A binder to this site on a Clan AA aspartic protease from Thermoprotei faced a mixed surface. Exposed aromatic and aliphatic side chains lay next to an arginine, a glutamate and a lysine, so covering the nonpolar parts also meant accommodating charges of both signs. The structures described here were computed, and every effect on binding is likewise a prediction, not a measurement.

Target sequence: MVGRVYIPIECTRFVESFSGKVPALRVKFYNFLGEELGPLDIPIDTGFSGSIMVETEEYDFFRVGELPRELWRTYRTLTGPLPMRTARAILEVGGKKLEVFVESPYYGGGKRLVGREVLSQLVLVLDSINYETCIAETGEK

Starting binder, a 93-residue minibinder: GMTLLEFMEKLYGKLKDKLKTKAAKELKKEIEKLLDELKKGKISSKEFAEELSKAVDEFKKKTDSEKDYMRFYMLARNAELYVPYLEKLSLSQ

Predicted starting complex, target first:
Amino acid sequence: MVGRVYIPIECTRFVESFSGKVPALRVKFYNFLGEELGPLDIPIDTGFSGSIMVETEEYDFFRVGELPRELWRTYRTLTGPLPMRTARAILEVGGKKLEVFVESPYYGGGKRLVGREVLSQLVLVLDSINYETCIAETGEK
Amino acid sequence: GMTLLEFMEKLYGKLKDKLKTKAAKELKKEIEKLLDELKKGKISSKEFAEELSKAVDEFKKKTDSEKDYMRFYMLARNAELYVPYLEKLSLSQ
């Protein structure tokens, strides 16, 4: 094997955040009824161990697929436990459809994040010089 | 907490009016049969989830509607998710 190459399939521009431009993925959602939301450009956060966090108002779209409370997740944060409302949905990213958990903090304050449960299923190239996140496939040269 | 039957009836209740094609109506009949068998105790929660998944797999072969497939696929996946949780509760007693 001479070397692995990364072949971009779809690139998305970074988005504006409080801390500047950050990598993002362009995604669509399908709720339990098959209704579509998006496309949205959602920041990547490798520090988030879940699949998808959304803003409080955005979560209403997913309530039709909300899990029983017994299956809602809680994350440990520096300021204490963060209980989440949790729903099941379908995410479309890079031409693939993935099952995801869509979550929003129970007490409010949610933001758009793509977490490691989704990121671990993709090959990503971060091009900070051109401010792009690319979903890629691998090949050999 | 919520039983598998209650959870499935809640989710299926949201979908049943979407069943318009011949294939979807056949799946509706199978799902309603499985719900009735679960309600009457004729099948276990695990058996319900397995049979529901099989019914949705067969529906995939018959339907042209990706949207209908996604809806019922997610119904089956929710049943599969819930069964291990219920098994943990019974073991913890």

The binder's fourth helix ran from the target's Phe32 loop across strands bearing Arg88, Ile90, Lys97 and Glu99 to Leu71. Its first helix met the target's Phe32, Val64, Leu67 and Pro68. All edits were made to the binder.

Round 1 tried R71L/R77N in the fourth helix. Arg71 had lain against the target's Leu33 and hydrogen-bonded to its backbone, while Arg77 had formed a salt bridge with the target's Glu99, close to Arg88. The predicted effect on affinity was strongly detrimental. The variant could not be placed reliably on the target. Removing both polar anchors may have been too costly, but their contributions could not be separated.

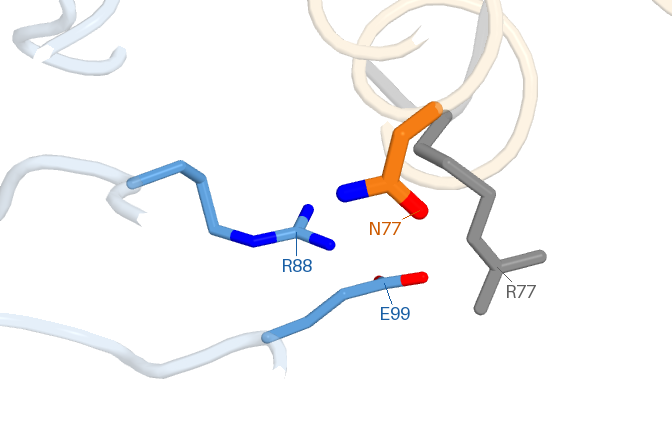
R77N near the target's Arg88 and Glu99, with the variant laid onto the earlier design's pose, the old side chain gray, the new one orange and target residues blue. Only one of the repeated predictions is pictured each time, with dashes for its possible hydrogen bonds; some don't hold up in repeat predictions, and the text doesn't count them.

Round 2 made K67W/R71W/Y82N. Lys67 had touched the target's Gly34, Arg71 its Leu33, and Tyr82 its Pro68 and Leu71. Computationally, this binder compared very unfavorably with the best design so far. No dependable binding arrangement emerged. Two indoles may have crowded the target's loop, while asparagine offered little to replace an aromatic ring.

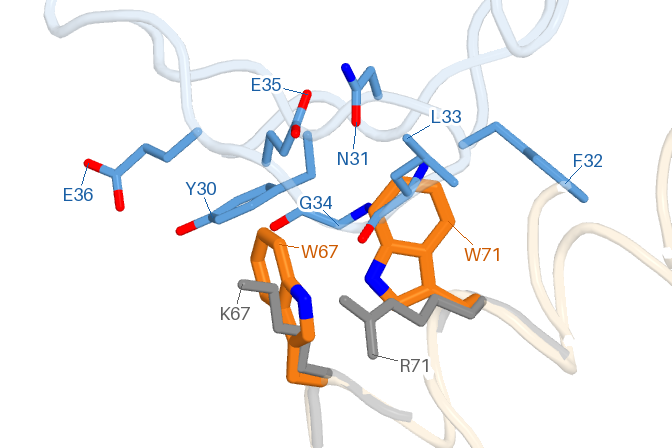
R71W and K67W, laid onto the earlier design's pose, beside target residues Tyr30 through Glu36.

Round 3 introduced E66T/L75A/N78K. Glu66 had paired with the target's Lys97, Leu75 had rested on its Phe32, and Asn78 had grazed Phe32, Leu67 and Arg88. With these edits, predicted affinity fell sharply. The docking was again uncertain. A lost salt bridge, less cover for Phe32 and a positive charge near Arg88 were all plausible causes.

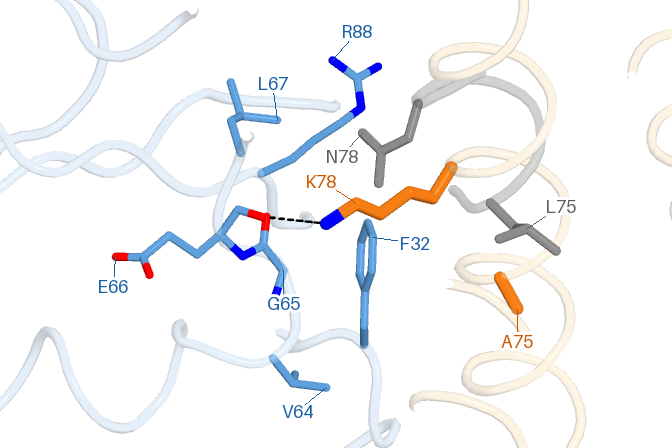
N78K and L75A with the target's Phe32, Leu67 and Arg88.

Round 4 examined F7W/R77A. Phe7, in the first helix, had covered the target's Leu67 and Pro68, and Arg77 had paired with its Glu99. Modelled binding was diminished. Trp7 kept the old contacts and reached the target's Leu71, but Ala77 scarcely met Arg88 or Glu99, and the binder's Met70 left Lys97. The extra ring surface probably did not repay what the arginine had supplied.

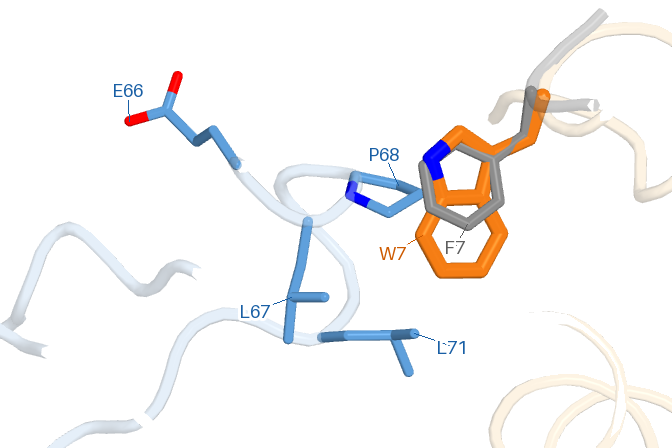
F7W with the target's Glu66, Leu67, Pro68 and Leu71.

Round 5 tested R71V/L81Q. Arg71 had engaged the target's Leu33, and Leu81 had sat among its Leu67, Leu71, Arg88 and Phe101. The computed effect on affinity was beneficial, and this became the best design so far. Val71 still touched Leu33, without the backbone hydrogen bond. Gln81 stayed against the target's Leu71 and Phe101 and hydrogen-bonded to Arg88, which the binder's Arg77 now also leaned on. An amide plausibly suited that charged neighbor better than leucine, although either edit could have supplied the gain.

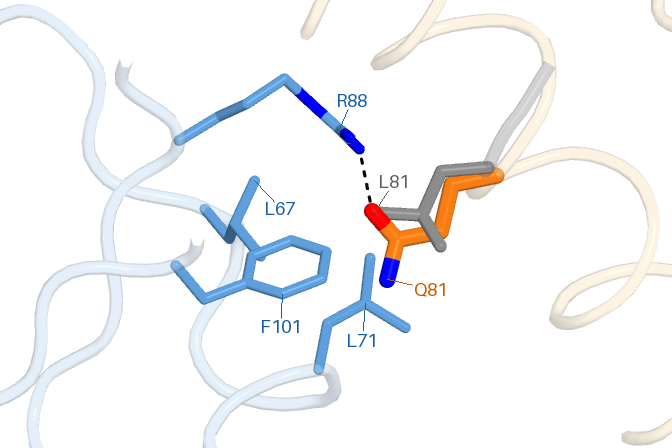
L81Q with the target's Leu67, Leu71, Arg88 and Phe101.

Round 6 added F7Y/D36K/M74F to that design. Phe7 had lain on the target's Leu67 and Pro68, Asp36 had had no lasting contact, and Met74 had nestled among the target's Phe32, Arg88, Ala89 and Ile90. The variant was computed to bind far less favorably. Tyr7 kept only Pro68, and Lys36 stayed clear of the target. Phe74 added the target's Asn31, but the binder's Met70 lost Lys97 and its Asn78 no longer rested on Arg88. A rigid ring may have displaced neighbors that flexible methionine had accommodated.

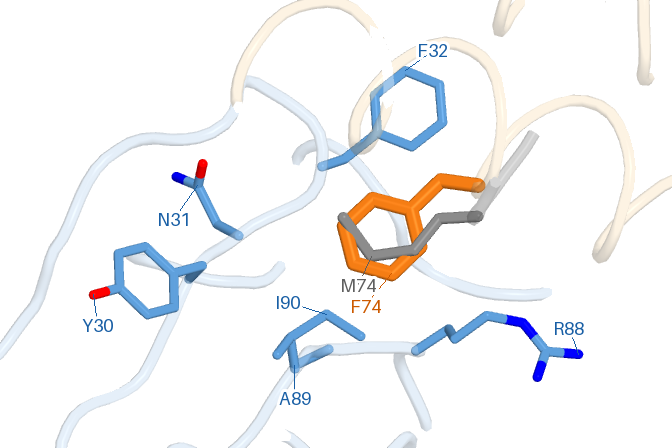
M74F with the target's Asn31, Phe32, Arg88, Ala89 and Ile90.

Round 7 paired F7Y/L75M, at residues that had touched the target's Leu67 and Pro68, and its Phe32, respectively. Predicted affinity fell. Tyr7 held both contacts and hydrogen-bonded to the backbone of the target's Glu66, and the binder's own Glu66 settled against Lys97. Met75, however, only brushed Phe32, which suggested that branched leucine fitted that ring better.

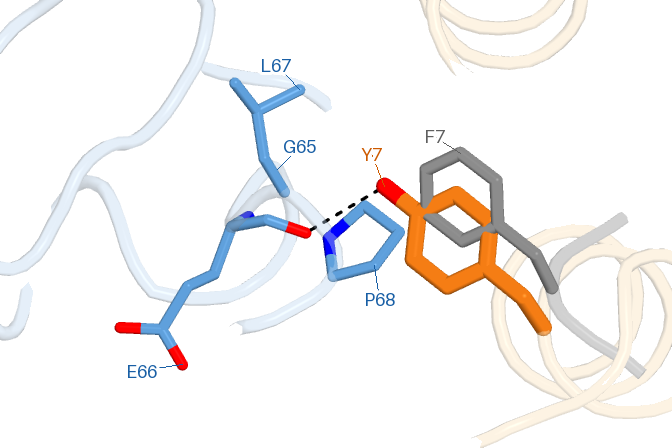
F7Y with the target's Gly65, Glu66, Leu67 and Pro68.

Round 8 examined M2E/Y82F. Met2, in the N-terminal loop, had just reached the target's Glu70, and Tyr82 had lain across its Pro68 and Leu71. Binding was predicted to weaken. Glu2 made only glancing contact with Pro68 and Glu70, while Phe82 kept Pro68 but lost Leu71. Either the reduced packing or an acid placed near Glu70 could have been responsible.

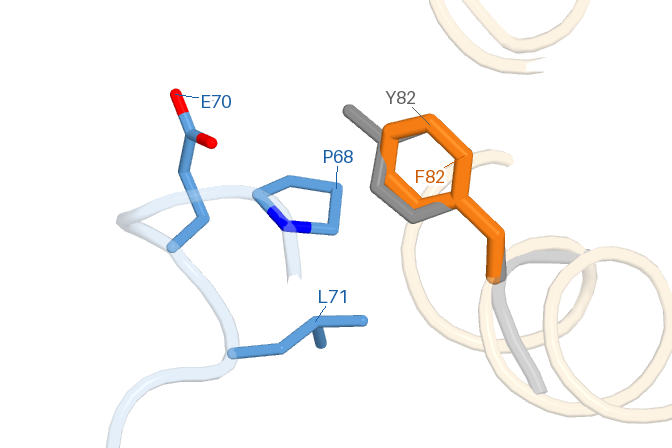
Y82F with the target's Pro68, Glu70 and Leu71.

Round 9 tried Y73F/N78V. Tyr73 had hydrogen-bonded to the target's Glu99, and Asn78 now both touched and hydrogen-bonded to its Arg88. The modelled effect on affinity was severely detrimental. Phe73 merely rested on Glu99, and Val78 met the target's Leu67 in place of Arg88. The binder's Lys67 gained Tyr30, but Met70 lost Tyr30 and Lys97, and Lys18 lost Leu33. Depriving two target charges of hydrogen bonds at once was a likely cost.

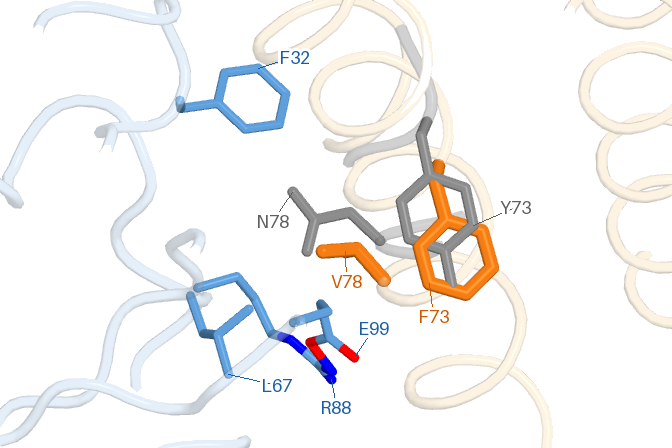
N78V and Y73F with the target's Phe32, Leu67, Arg88 and Glu99.

Round 10 made F7Y/D17G/K28M. Phe7 had contacted the target's Leu67 and Pro68, whereas Asp17, in a loop, and Lys28, in the second helix, had made no persistent contact. Computationally, this binder compared favorably with the best design so far and replaced it. Tyr7 touched only Pro68, and Gly17 and Met28 remained off the interface. The binder's Met2 gained Pro68, Tyr73 gained Ile90 and Met74 gained Asn31. A subtle reseating was possible, but F7Y had also appeared in two poorer variants and could not be credited alone.

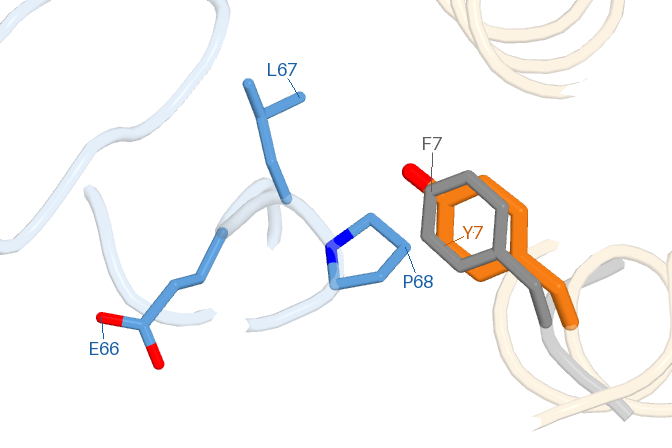
F7Y beside the target's Glu66, Leu67 and Pro68.

Round 11 introduced M74I/Q81Y. Met74 had contacted the target's Asn31, Phe32, Arg88, Ala89 and Ile90, and Gln81 had touched its Leu71 and Phe101 while hydrogen-bonding to Arg88. Predicted affinity dropped steeply. Ile74 lost Asn31. Tyr81 packed more widely, reaching the target's Leu67, but made no hydrogen bond to Arg88. The binder's Met2 also left Pro68, and Arg77 stopped leaning on Arg88. Branching at 74 or bulk at 81 may have disturbed the helix's seating.

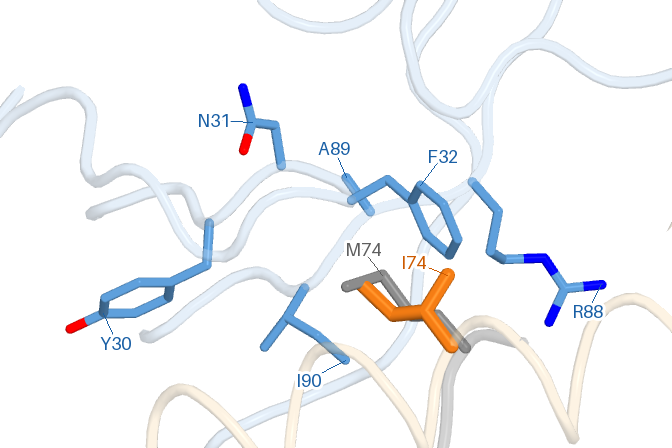
M74I with the target's Asn31, Phe32, Arg88, Ala89 and Ile90.

Round 12 examined Y73L/P84A. Tyr73 had touched the target's Ile90 and Glu99, hydrogen-bonding to the latter, and Pro84, within the fourth helix, had had no stable target contact. Computed binding was enhanced, making this the best design so far. Leu73 kept only the packing on Glu99, so that hydrogen bond was dispensable here, and the binder's Arg77 no longer held its charge close to Arg88. Ala84 stayed off the target, but restoring a backbone NH may have steadied the helix. Neither edit was tested alone.

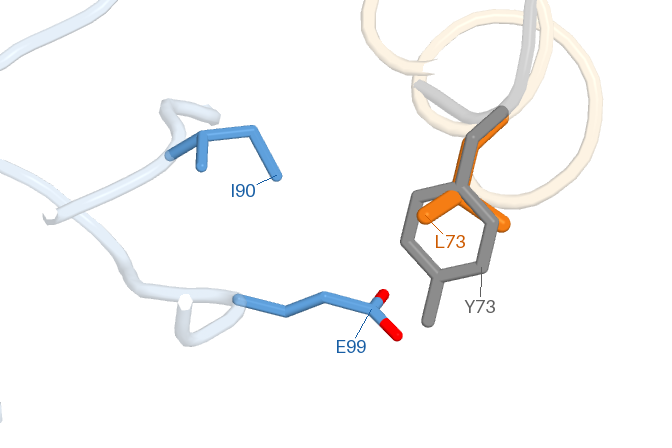
Y73L with the target's Ile90 and Glu99.

Round 13 tested K14R/R77K. Lys14, in the first helix, had hydrogen-bonded to the backbone of the target's Val64. Arg77 had lain against the target's Arg88 and Glu99, with a backbone hydrogen bond to the former and a salt bridge to the latter. No appreciable effect on affinity was expected, and the edits were not kept. Arg14 preserved its hydrogen bond and added packing on Val64, while Lys77 retained everything but the salt bridge. Long, basic side chains seemed interchangeable, unless a gain offset a loss.

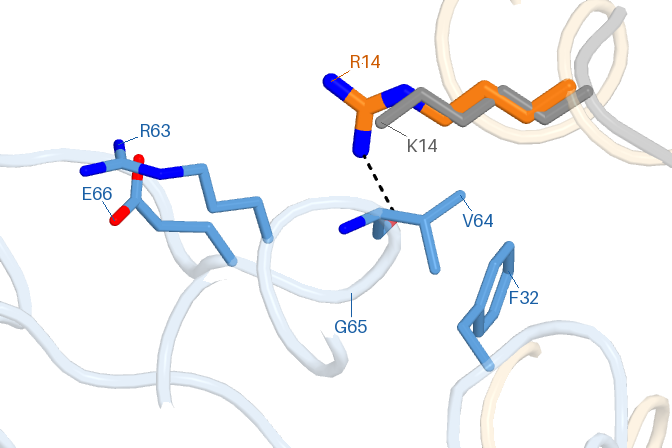
K14R with the target's Phe32, Arg63, Val64, Gly65 and Glu66.

Round 14 tried G1P/Q81A. Gly1 had skimmed the target's Glu70, and Gln81 had touched its Leu71 and hydrogen-bonded to Arg88. The variant was computed to bind comparably to the best design so far, which stayed in place. Pro1 remained marginal, Ala81 hardly reached either partner, and the binder's Asn78 lost its packing on Arg88. The contacts did not explain this tolerance, which cast doubt on the importance of the glutamine's hydrogen bond.

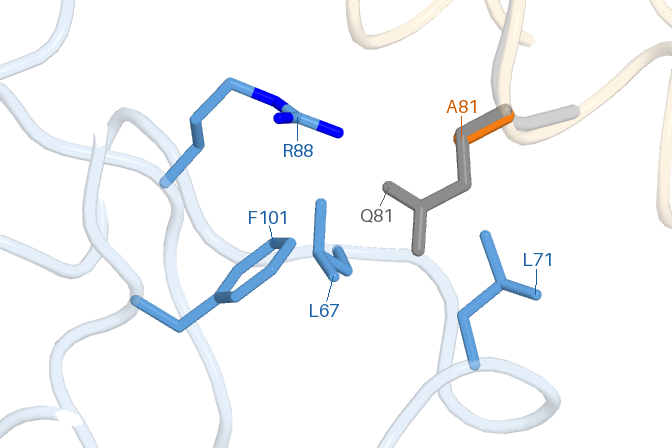
Q81A with the target's Leu67, Leu71, Arg88 and Phe101.

Round 15 made Y7K/M74W. Tyr7 had rested on the target's Pro68, and Met74 had filled the space between its Phe32 and Ile90. Predicted affinity fell a long way. No trustworthy complex was obtained. An indole was probably too large for a site where phenylalanine and isoleucine had also accompanied heavy losses, though removing the ring from Pro68 may have contributed.

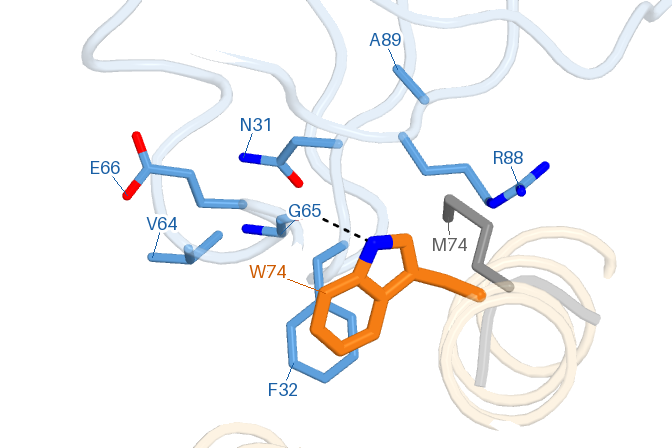
M74W with the target's Asn31, Phe32, Val64, Arg88 and Ala89.

Round 16 examined M2L/V71W, where Met2 had lain on the target's Pro68 and Val71 on its Leu33. Modelled binding was greatly diminished. Leu2 left Pro68 and only grazed the target's Glu70. Trp71 touched Leu33 and Gly34 and hydrogen-bonded to the Phe32 backbone. These added contacts did not account for the loss, but a broad ring may have fitted awkwardly against the loop.

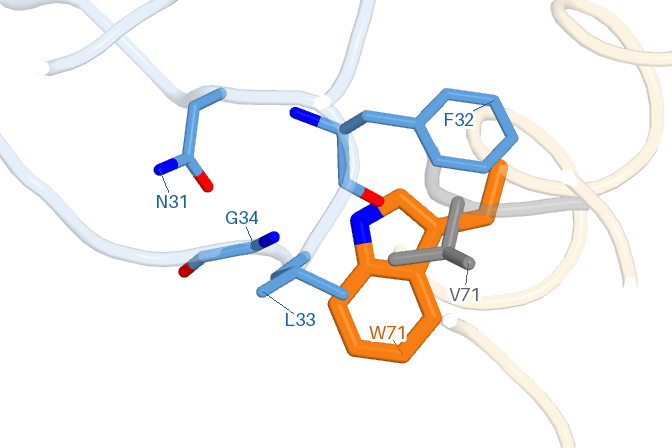
V71W with the target's Asn31, Phe32, Leu33 and Gly34.

Round 17 introduced L75Y/R77E. Leu75 had contacted the target's Phe32, and Arg77 had spanned its Arg88 and Glu99. The predicted effect on affinity was heavily detrimental. Tyr75 still met Phe32, and Glu77 formed a salt bridge with Arg88 but brought negative charge close to Glu99. The binder's Met2, Met70 and Val71 lost Pro68, Tyr30 and Leu33, respectively. Repulsion or the larger ring may have shifted the binder.

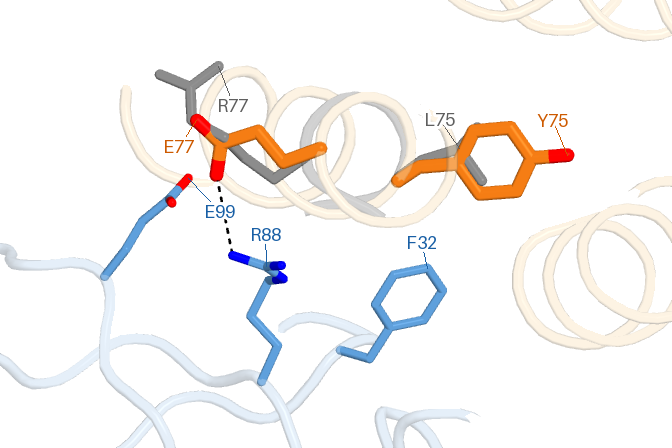
R77E and L75Y with the target's Phe32, Arg88 and Glu99.

Round 18 tested M70F/V71F. Met70 had lain among the target's Tyr30, Ile90 and Lys97, and Val71 against its Leu33. Computationally, this binder bound much less favorably than the best design so far. Phe70 kept the same partners, while Phe71 traded Leu33 for Phe32. Adjacent rigid rings may have kept the helix from settling closely.

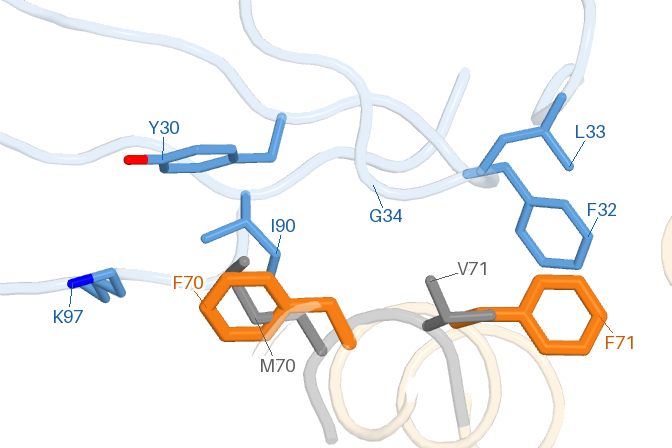
M70F and V71F with the target's Tyr30, Phe32, Leu33, Ile90 and Lys97.

The best design overall came from round 12 and carried F7Y/D17G/K28M/R71V/Y73L/L81Q/P84A. Its interface was modelled with confidence, and it was predicted to bind far better than the start.

Final sequence: GMTLLEYMEKLYGKLKGKLKTKAAKELMKEIEKLLDELKKGKISSKEFAEELSKAVDEFKKKTDSEKDYMVFLMLARNAEQYVAYLEKLSLSQ

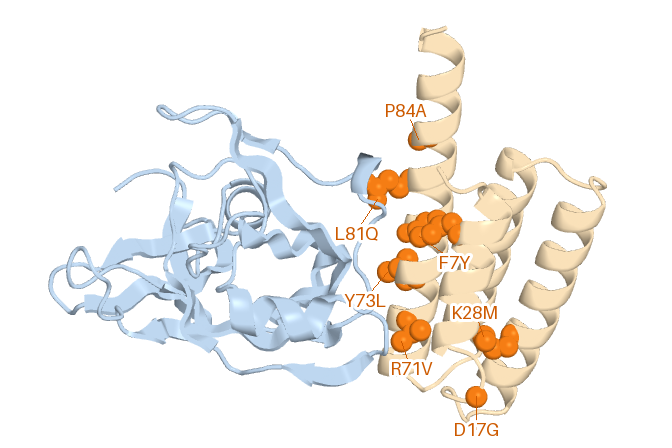
The whole final complex, with the target pale blue, the binder pale orange and side chains that differ from the start as orange spheres.

Because edits always came in groups, the preferences at single positions remained inferences. The predictions favored a fourth helix with flexible methionines at 70 and 74 over the target's Ile90 and its neighbors, and a compact valine at 71 against Leu33. Leu75, joined by the binder's Leu11 and Leu15, covered the target's Phe32. Around the target's Pro68 and Leu71, the favored binder presented Met2 and tyrosines at 7, 82 and 85.

At the target's charges, the predictions favored a long basic residue at binder position 77 beside Glu99, leucine at 73 and asparagine at 78 for Arg88, with Glu66 retained opposite Lys97. Lysine or arginine at 14 served the target's Val64 backbone, and glutamine or alanine sufficed at 81. The choices to avoid, judging by the poorer predicted binders, were aromatic rings at 70, 71, 74, 75 or 81, other replacements for Met74 or Leu75, a short or acidic residue at 77, and loss of Asn78 or Tyr82.